Minibinder variants against an insect peptidoglycan-recognition protein

A phenylalanine on a helix near the target's C-terminus marked the site, with leucines and an isoleucine forming a hydrophobic surface beside it. The site continued into loops offering backbone groups and polar side chains. The target was a peptidoglycan-recognition protein from Neoptera, and the binder was a helical miniprotein of 82 residues. All structures and binding outcomes here were computed, not measured.

Target sequence: MQDPVNSLCPSTVSRAEWGARTPAAEPQPLVVSPVPYVVVHHGGTKKYCYDQNTCSAIVRSYQNYHIDTKGWNDIGYSFVIGEDGHVYEGRGWDFVGAHAPGYNTQSIGICVIGDFSDRLPNEEALTALSDLISCGVDIGKIGEGYHVIGHRQTRDTLCPGDTFYKWVKALPQWTDHPVPLTQSQLIRQLDKTFGVAVVAR

Starting binder sequence: LPTYEEQEAALKAHVKRMSTAERYRARDLFIDLTDALDRGDEADQRRSALGLIELLGPERTRVVMGQLGRDQQAPALREIAR

In silico complex, binder last:
Amino acid sequence: MQDPVNSLCPSTVSRAEWGARTPAAEPQPLVVSPVPYVVVHHGGTKKYCYDQNTCSAIVRSYQNYHIDTKGWNDIGYSFVIGEDGHVYEGRGWDFVGAHAPGYNTQSIGICVIGDFSDRLPNEEALTALSDLISCGVDIGKIGEGYHVIGHRQTRDTLCPGDTFYKWVKALPQWTDHPVPLTQSQLIRQLDKTFGVAVVAR
Amino acid sequence: LPTYEEQEAALKAHVKRMSTAERYRARDLFIDLTDALDRGDEADQRRSALGLIELLGPERTRVVMGQLGRDQQAPALREIAR
């Protein structure tokens, strides 16, 4: 028996288990792996859940909103966490997210279900978040020198909520100077796509 | 629905049919578009997006936006093209 139950990963509720729809198109594989960033989000509405059935319904509503209303290919987060302490598989470890432009190709995006402007997620959710990040490092999906940031550090938003953001800032891996995808990295990808030499504009 | 591999193959096939000048123009328009999106400059967004749709069509433009990690901004491009 060689199953590496070396994973301290929280059990993940699979896309099949929470009732995910088929994505509108295949997501793009991550090119940067392991990722240097984890971006923390909240759902942003006052809808909370404390069991798998209710949390699964909310994850489905996030997917429906992203696909049907926003026109995205799939739920935008890599993972979603409920106050049931479960981790719900979004796009997963290996695919580009749709949660933080400038960071989607170099990060894992993790969303906690609810609005955390005025309170923290419960202990179960915070433990699952910490354990998921630790697992990502252990399995080589998150770089050992990684940084954790809140969504508000990447664009003009109140996400992940003021109270939860204070908790994120207290993490040892938090940085107040995140570095978005550089201009040269963007140009490299475009030069590859169009088969052209690197030329400054 | 096309797979990632099918999307990428269709994009590569189209790029092979583009002239060198068209390839550089598309590259530069994507740089302009991402800059305009980051600045919130709607006029430059529209100009860049229309040029890309002319060169690539809306679907291939969306595939490249996905390669840049900007999948969530691709629907705005379809609205501009309408």
């Amino acid at each position: 028996m060689q199953d590496p139950v070396n994973s301290l990963c929280p059990s993940t509720v699979s896309r099949a288990e929470w009732g995910a729809r088929t994505p509108a198109a295949e997501p793009q594989p991550l090119v940067v792996s392991p990722v240097p960033y984890v971006v923390v989000h909240h759902g942003g509405t006052k809808k909370y859940c404390y069991d798998q059935n209710t949390c699964s319904a909310i994850v489905r509503s996030y997917q429906n909103y992203h696909i049907d209303t926003k026109g995205w290919n799939d739920i935008g987060y890599s993972f979603v966490i409920g106050e049931d302490g479960h981790v719900y598989e979004g796009r997963g470890w290996d695919f580009v997210g749709a949660h933080a432009p400038g960071y989607n190709t170099q990060s894992i995006g993790i969303c906690v279900i609810g609005d955390f402007s005025d309170r923290l997620p419960n202990e179960e959710a915070l433990t699952a978040l910490s354990d998921l990040i630790s697992c990502g490092v252990d399995i080589g999906k998150i770089g050992e020198g990684y940084h954790v940031i809140g969504h508000r550090q990447t664009r003009d938003t109140l996400c992940p909520g003021d109270t939860f953001y204070k908790w994120v800032k207290a993490l040892p891996q938090w940085t107040d100077h995140p570095v978005p995808l550089t201009q040269s990295q963007l140009i490299r990808q475009l030069d590859k796509t169009f088969g052209v030499a690197v030329v400054a504009r | 629905l096309p797979t990632y591999e099918e999307q990428e193959a269709a994009l590569k096939a189209h790029v092979k049919r583009m002239s060198t000048a068209e390839r550089y123009r598309a590259r530069d328009l994507f740089i302009d578009l991402t800059d305009a999106l980051d600045r919130g400059d709607e006029a430059d967004q529209r100009r860049s997006a229309l040029g890309l749709i002319e060169l690539l069509g809306p679907e291939r433009t969306r595939v490249v936006m996905g390669q840049l990690g900007r999948d969530q901004q691709a629907p705005a491009l379809r609205e501009i093209a309408r």

In the starting model, binder helices 1 to 3 gathered around the target's Phe194, and helix 4 lay against its Leu186, Gln189 and Leu190. The binder loop after helix 4 reached the target's Trp72, Asn73 and Arg91. A script chose the substitutions, all in the binder, and each variant was built on and compared with the running best.

1. F30L, within the binder's contact region, was predicted to disfavor binding. Phe30 in helix 2 had packed against the target's Leu190 and Phe194, and the variant could not be placed on the target with confidence. Leucine is also hydrophobic but is smaller and has no flat ring, so it may have filled this space less well. The starting design remained the running best.

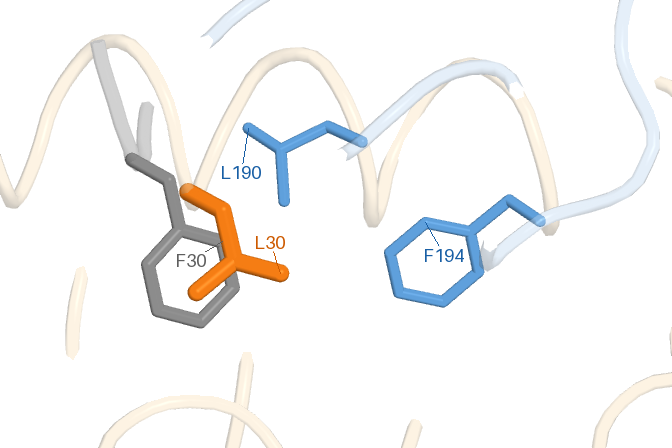
F30L near the target's Leu190 and Phe194, with the old side chain in gray, the new one in orange and target residues in blue. The close-ups each come from a single predicted structure, whose polar contacts are dashed; the description keeps to bonds found in a majority of the models.

2. R27Y, I31Y and R62Q together were a predicted regression from the running best. In helix 2, Arg27 had formed a salt bridge with the target's Asp191 and a hydrogen bond to its Val199 backbone, while Ile31 had rested on its Ile187. Arg62 in helix 4 had hydrogen-bonded to the target's Asn73. No reliable complex emerged. Losing the charge opposite Asp191 or crowding Ile187 could have mattered, but the effects were not separable, and the variant was dropped.

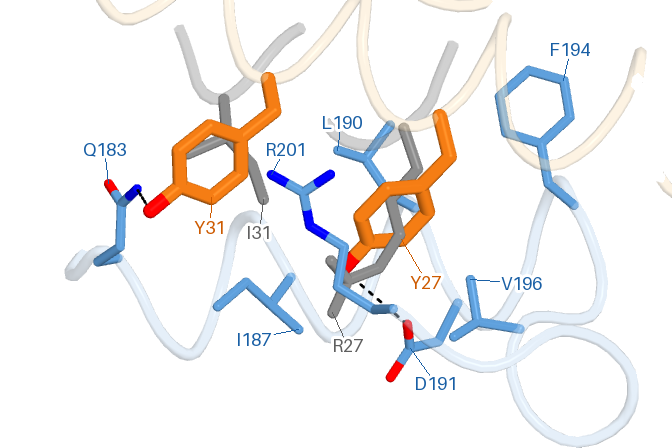
R27Y and I31Y, with target residues including Ile187, Leu190, Asp191 and Phe194.

3. A26V, Q72Y and Q73N gave a much better predicted binder. Val26 in helix 2 kept alanine's contact with the target's Phe194, using a larger hydrophobic side chain. In the loop, Gln72 had packed on the target's Trp72, Ala98 and Pro101 and hydrogen-bonded to its Trp72, His99 and Asn104. Tyr72 had only a hydrogen bond from its backbone to the target's Asn73. Its neighbor went the other way: Gln73 had only grazed the target's Pro101, but the binder's new Asn73 packed on Ala24, Gly71 and Trp72 and hydrogen-bonded to the backbone of Ile67, Gly71 and Trp72.

Elsewhere, the binder's Val64 reached Phe194 and its Asp28 paired with Arg201, while its Thr34 left Leu186. A short amide suits exposed backbone groups, so the loop may have settled into a better fit, although no substitution could be credited alone. All three were carried forward.

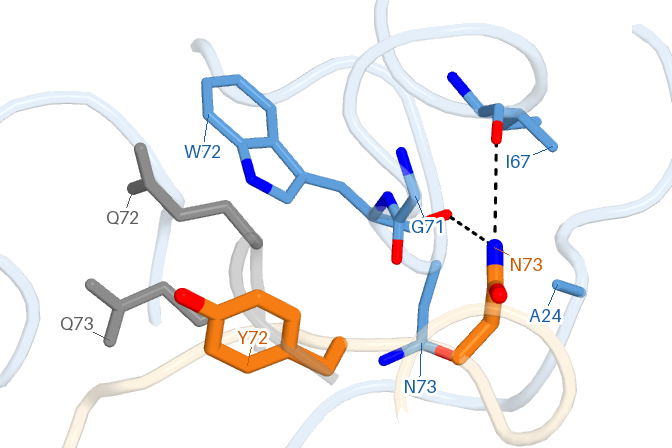
Q72Y and Q73N, with the old binder laid onto the new pose, beside the target's Ala24, Ile67, Gly71, Trp72 and Asn73.

4. Introduced into this binder, F30W, D32L and V64T were a large setback for predicted binding. Phe30 had touched the target's Leu190 and Phe194, Val64 had also packed on Phe194, and Asp32 had formed a salt bridge with the target's Arg201. The variant's position on the target was uncertain. It enlarged a packed ring, removed a charge and brought a hydroxyl to a hydrophobic contact, any of which might have been costly. None was kept.

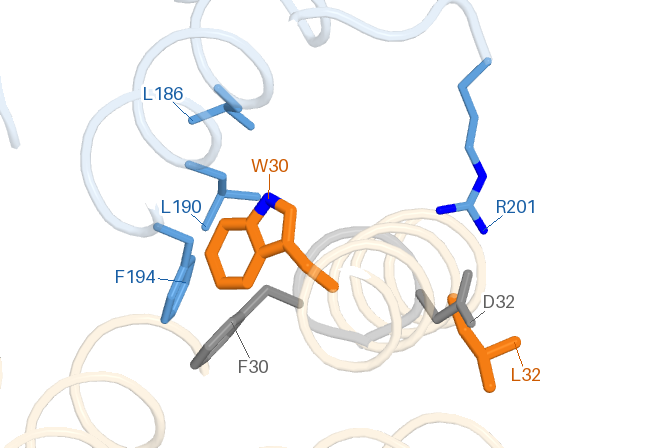
F30W and D32L laid onto the earlier design's pose, with the target's Leu186, Leu190, Phe194 and Arg201.

5. In summary, L11E, V64M and L68I were a large predicted setback. Leu11 in helix 1 had only brushed the target's Thr193. In helix 4, Val64 had met Phe194, and Leu68 had lain against Leu186, Gln189 and Leu190. No dependable pose was found. Methionine and isoleucine preserve hydrophobicity but change length or branching, so shape may have mattered, as may the new charge at position 11. The running best stood.

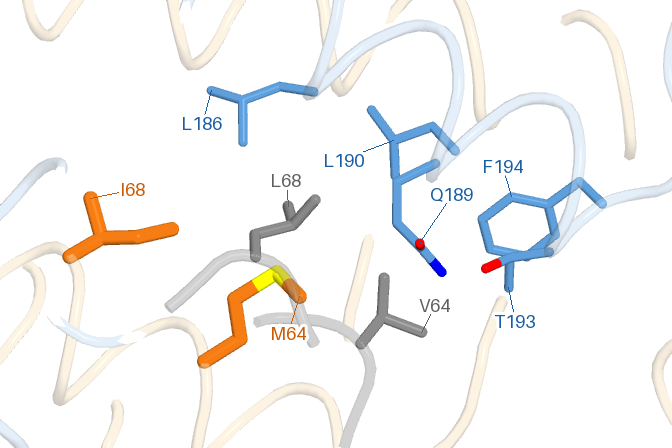
L68I and V64M laid onto the earlier design's pose, with target residues including Leu186, Gln189, Leu190 and Phe194.

6. L68Y, in the binding region, was predicted to strongly disfavor binding. Leu68 had fitted against the target's Leu186, Gln189 and Leu190, and changing it alone left no trustworthy arrangement of the two proteins. Tyrosine's rigid ring and hydroxyl probably suited this surface less well than leucine's compact hydrocarbon tip. Leucine was retained.

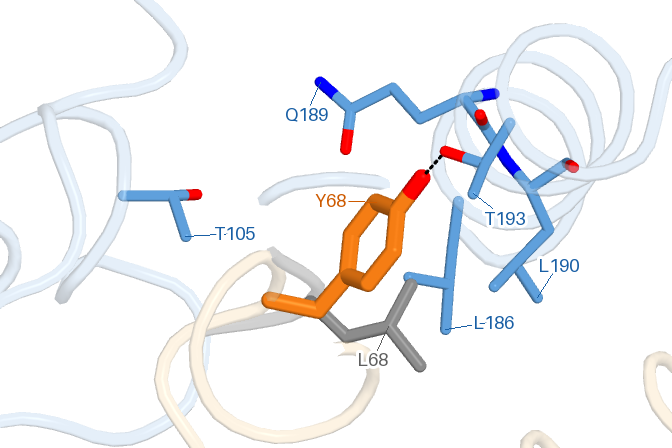
L68Y, with the target's Thr105, Leu186, Gln189, Leu190 and Thr193.

7. Q67R was a predicted improvement on the running best. Gln67 in helix 4 had hydrogen-bonded to the target's Thr193. Arg67 instead packed against and hydrogen-bonded to the target's Gln28, while its backbone bonded to Gln189. The binder's Gln7 also gained a hydrogen bond to Gln28, as its Tyr4 lost one. Arginine's reach and hydrogen-bond donors plausibly let this position link the target's N-terminal loop with its helix, without any salt bridge. Q67R was carried forward.

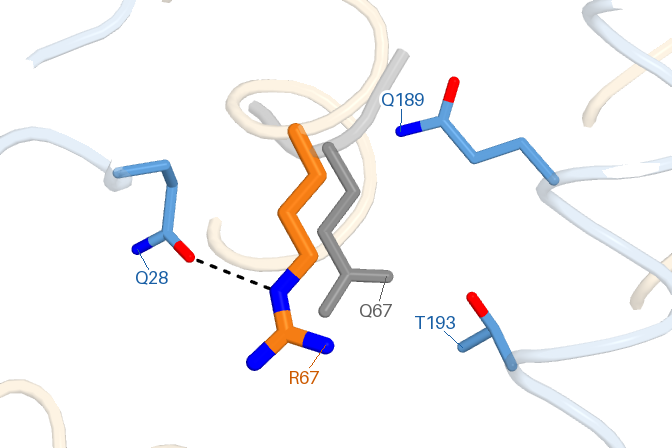
Q67R, with the target's Gln28, Gln189 and Thr193.

8. R23G, V63P and Y72F made a much worse predicted binder. Arg23 had packed on the target's Phe194, Val63 had scarcely met its Gln28, and Tyr72 had bonded to its Asn73 through the backbone. The variant had no reliable placement. Glycine and proline could have unsettled helices 2 and 4, and glycine also removed a packing side chain. Phenylalanine could in principle make the same backbone bond, so the contacts did not explain any role for Y72F. The set was discarded.

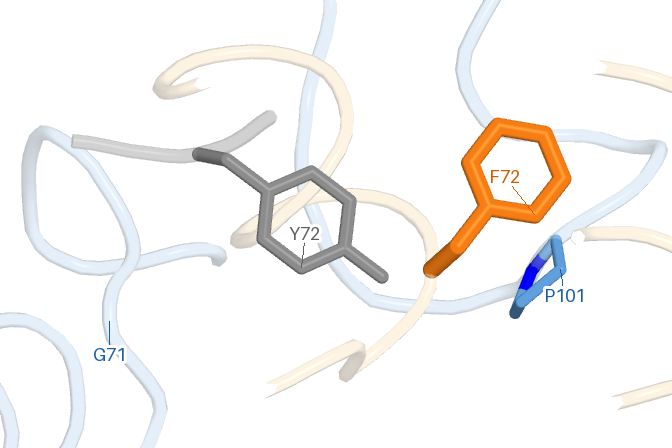
Y72F laid onto the earlier design's pose, with the target's Gly71 and Pro101.

9. Once introduced, L1H, V26F and L68P were a large setback for computed binding. Leu1 had touched the target's Ala25, Val26 its Phe194, and Leu68 the surface around its Leu190. The modelled complex was again uncertain. A ring at position 26 may have crowded Phe194, and proline would both shorten the side chain at 68 and strain helix 4. The causes were unresolved, and nothing was carried forward.

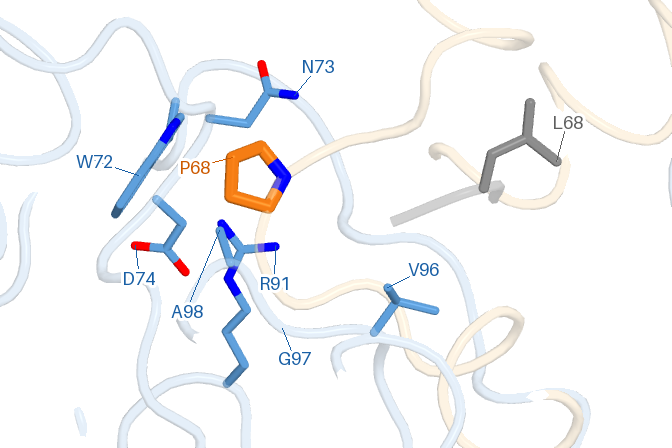
L68P laid onto the earlier design's pose, with target residues including Trp72, Asn73, Arg91 and Val96.

10. Taken together, Q7N, R27Q and V64A were a large predicted setback. The shorter Asn7 lost the hydrogen bond to the target's Gln28, and Ala64 no longer held contact with Phe194. Arg27 had packed on the target's Leu190 and formed a salt bridge with Asp191, whereas Gln27 made only hydrogen bonds, to Asp191 and Arg201. The binder's Arg23 and Leu56 also left Phe194, although its Leu11 moved onto it. Thinner packing and the lost charge pair were both plausible causes. The running best was unchanged.

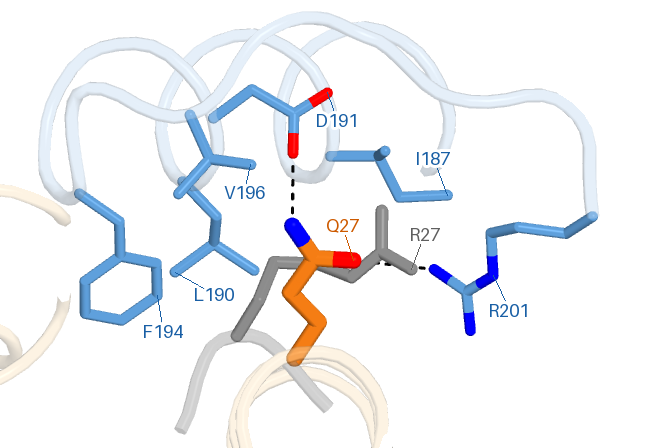
R27Q, with target residues including Leu190, Asp191, Phe194 and Arg201.

11. R67L, D71Y and N73L, within the binding region, were predicted to weigh heavily against binding. Arg67 had engaged the target's Gln28, and Asp71 had hydrogen-bonded to the target's Asn73 and formed a salt bridge with its Arg91. The binder's Asn73 had bonded to the target backbone around Gly71. No credible pose resulted. Leucine side chains cannot hydrogen-bond and tyrosine lacks aspartate's charge, so this polar network was probably disrupted. The variant was set aside.

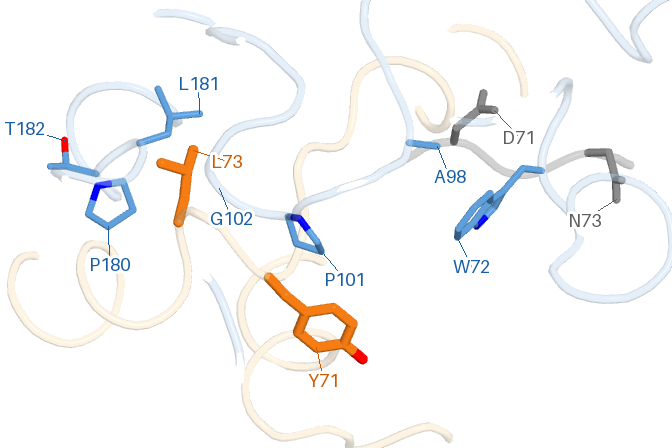
N73L and D71Y laid onto the earlier design's pose, with target residues including Trp72, Ala98 and Pro101.

12. L1Q, R27K and N73R were a large predicted regression from the running best. Gln1 lost leucine's contact with the target's Ala25. Lys27 kept the Asp191 salt bridge and Leu190 contact, and added packing on Phe194 and Val196. Arg73 still hydrogen-bonded to the backbone of the target's Gly71 and Trp72 and now touched Ala24, but lost the bond to Ile67, the backbone-to-backbone bond with Gly71 and the packing on Trp72. A poorer fit for the longer side chain was possible, though the contacts did not clearly account for so large a drop. None was adopted.

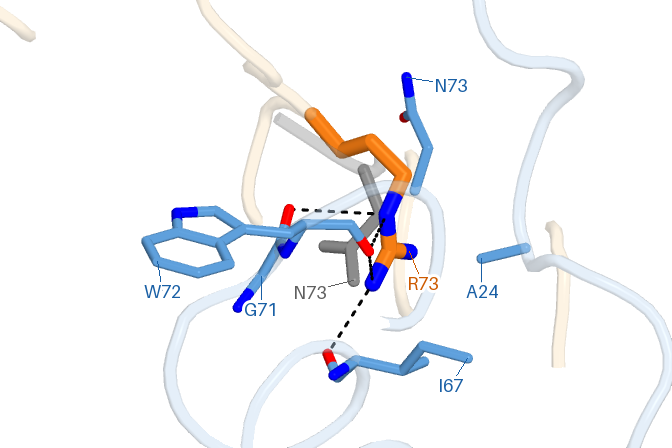
N73R, with the target's Ala24, Ile67, Gly71, Trp72 and Asn73.

13. G66K gave a much worse predicted binder. Gly66 in helix 4 had made only glancing contact with the target's Gln28 and Val96, yet with lysine there the binder could not be confidently positioned. Glycine may have allowed a close approach that left no room for a long, charged side chain. It was kept.

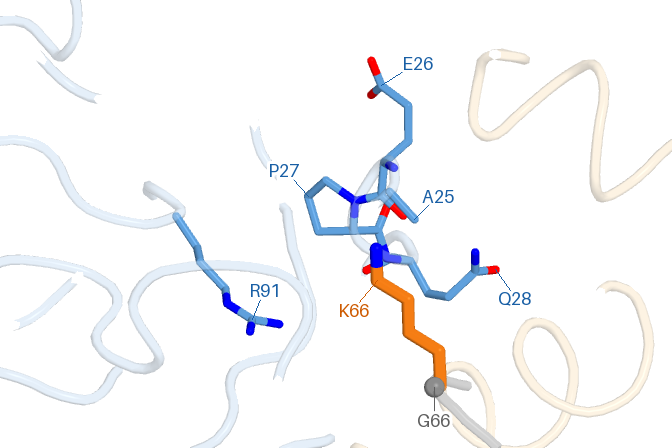
G66K laid onto the earlier design's pose, with the target's Ala25, Glu26, Pro27, Gln28 and Arg91.

14. Introduced alone, N73W was a large setback for predicted binding. The binder's Asn73 had hydrogen-bonded to the backbone of the target's Ile67, Gly71 and Trp72, and tryptophan yielded no dependable complex. A bulky indole probably could not reproduce the amide's bonding geometry there. Asparagine stayed.

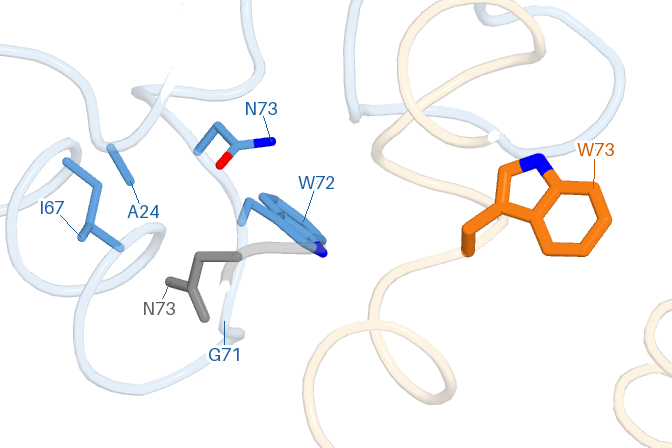
N73W laid onto the earlier design's pose, with the target's Ala24, Ile67, Gly71, Trp72 and Asn73.

15. The verdict on N73Y was a large predicted setback. It replaced the same amide beside the target's Gly71 and Trp72, and the pose again became uncertain. Tyrosine can hydrogen-bond, but its hydroxyl sits far out on a rigid ring. Alongside the glutamine, leucine, arginine and tryptophan versions, this suggested a need for both short reach and polarity. The substitution was not kept.

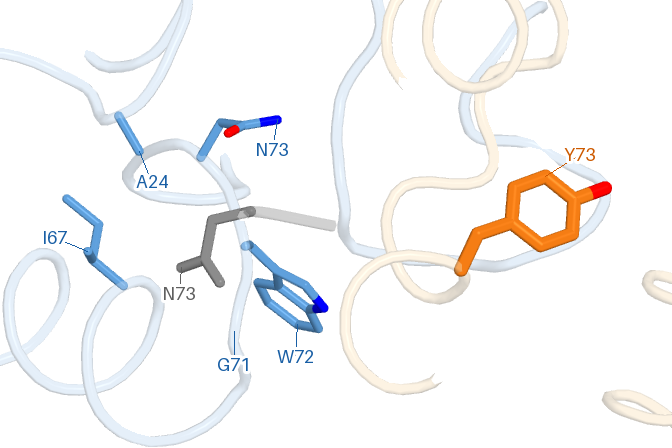
N73Y laid onto the earlier design's pose, with the target's Ala24, Ile67, Gly71, Trp72 and Asn73.

The overall best was variant 7, carrying A26V, Q67R, Q72Y and Q73N. Its interface was modelled with confidence, and it was predicted to bind far better than the starting design.

Final binder sequence: LPTYEEQEAALKAHVKRMSTAERYRVRDLFIDLTDALDRGDEADQRRSALGLIELLGPERTRVVMGRLGRDYNAPALREIAR

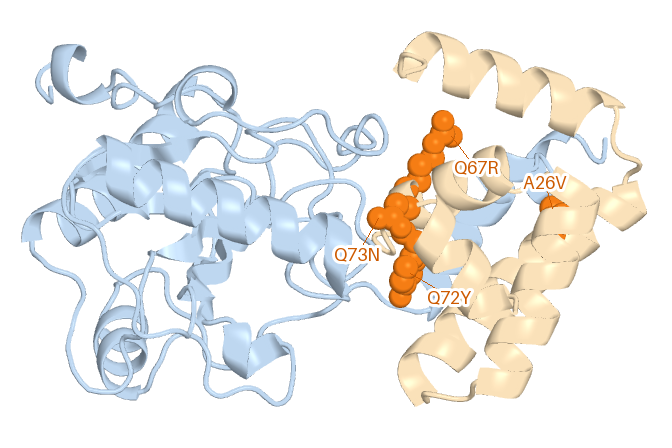
The whole final complex, with the target in pale blue, the binder in pale orange and the side chains that differ from the start as orange spheres.

The predictions favored closely fitted hydrophobic side chains against the target helix, with the binder's Phe30 on Leu190 and Phe194, and its Leu68 on Leu186, Gln189 and Leu190. Valines at 26 and 64 against Phe194, Ile31 against Ile187 and a positive charge at 27 opposite Asp191 completed this face, though those positions were changed only in combination.

Against the target's loops, the predictions favored a short amide at binder position 73 for the backbone around Gly71, and arginine at 67 to reach Gln28. Asp71 supplied a negative charge opposite the target's Arg91, but was never tested alone. The clearest changes to avoid were shrinking Phe30 to leucine, placing tyrosine at 68, putting a large aromatic ring at 73, and replacing Gly66 with a long side chain such as lysine.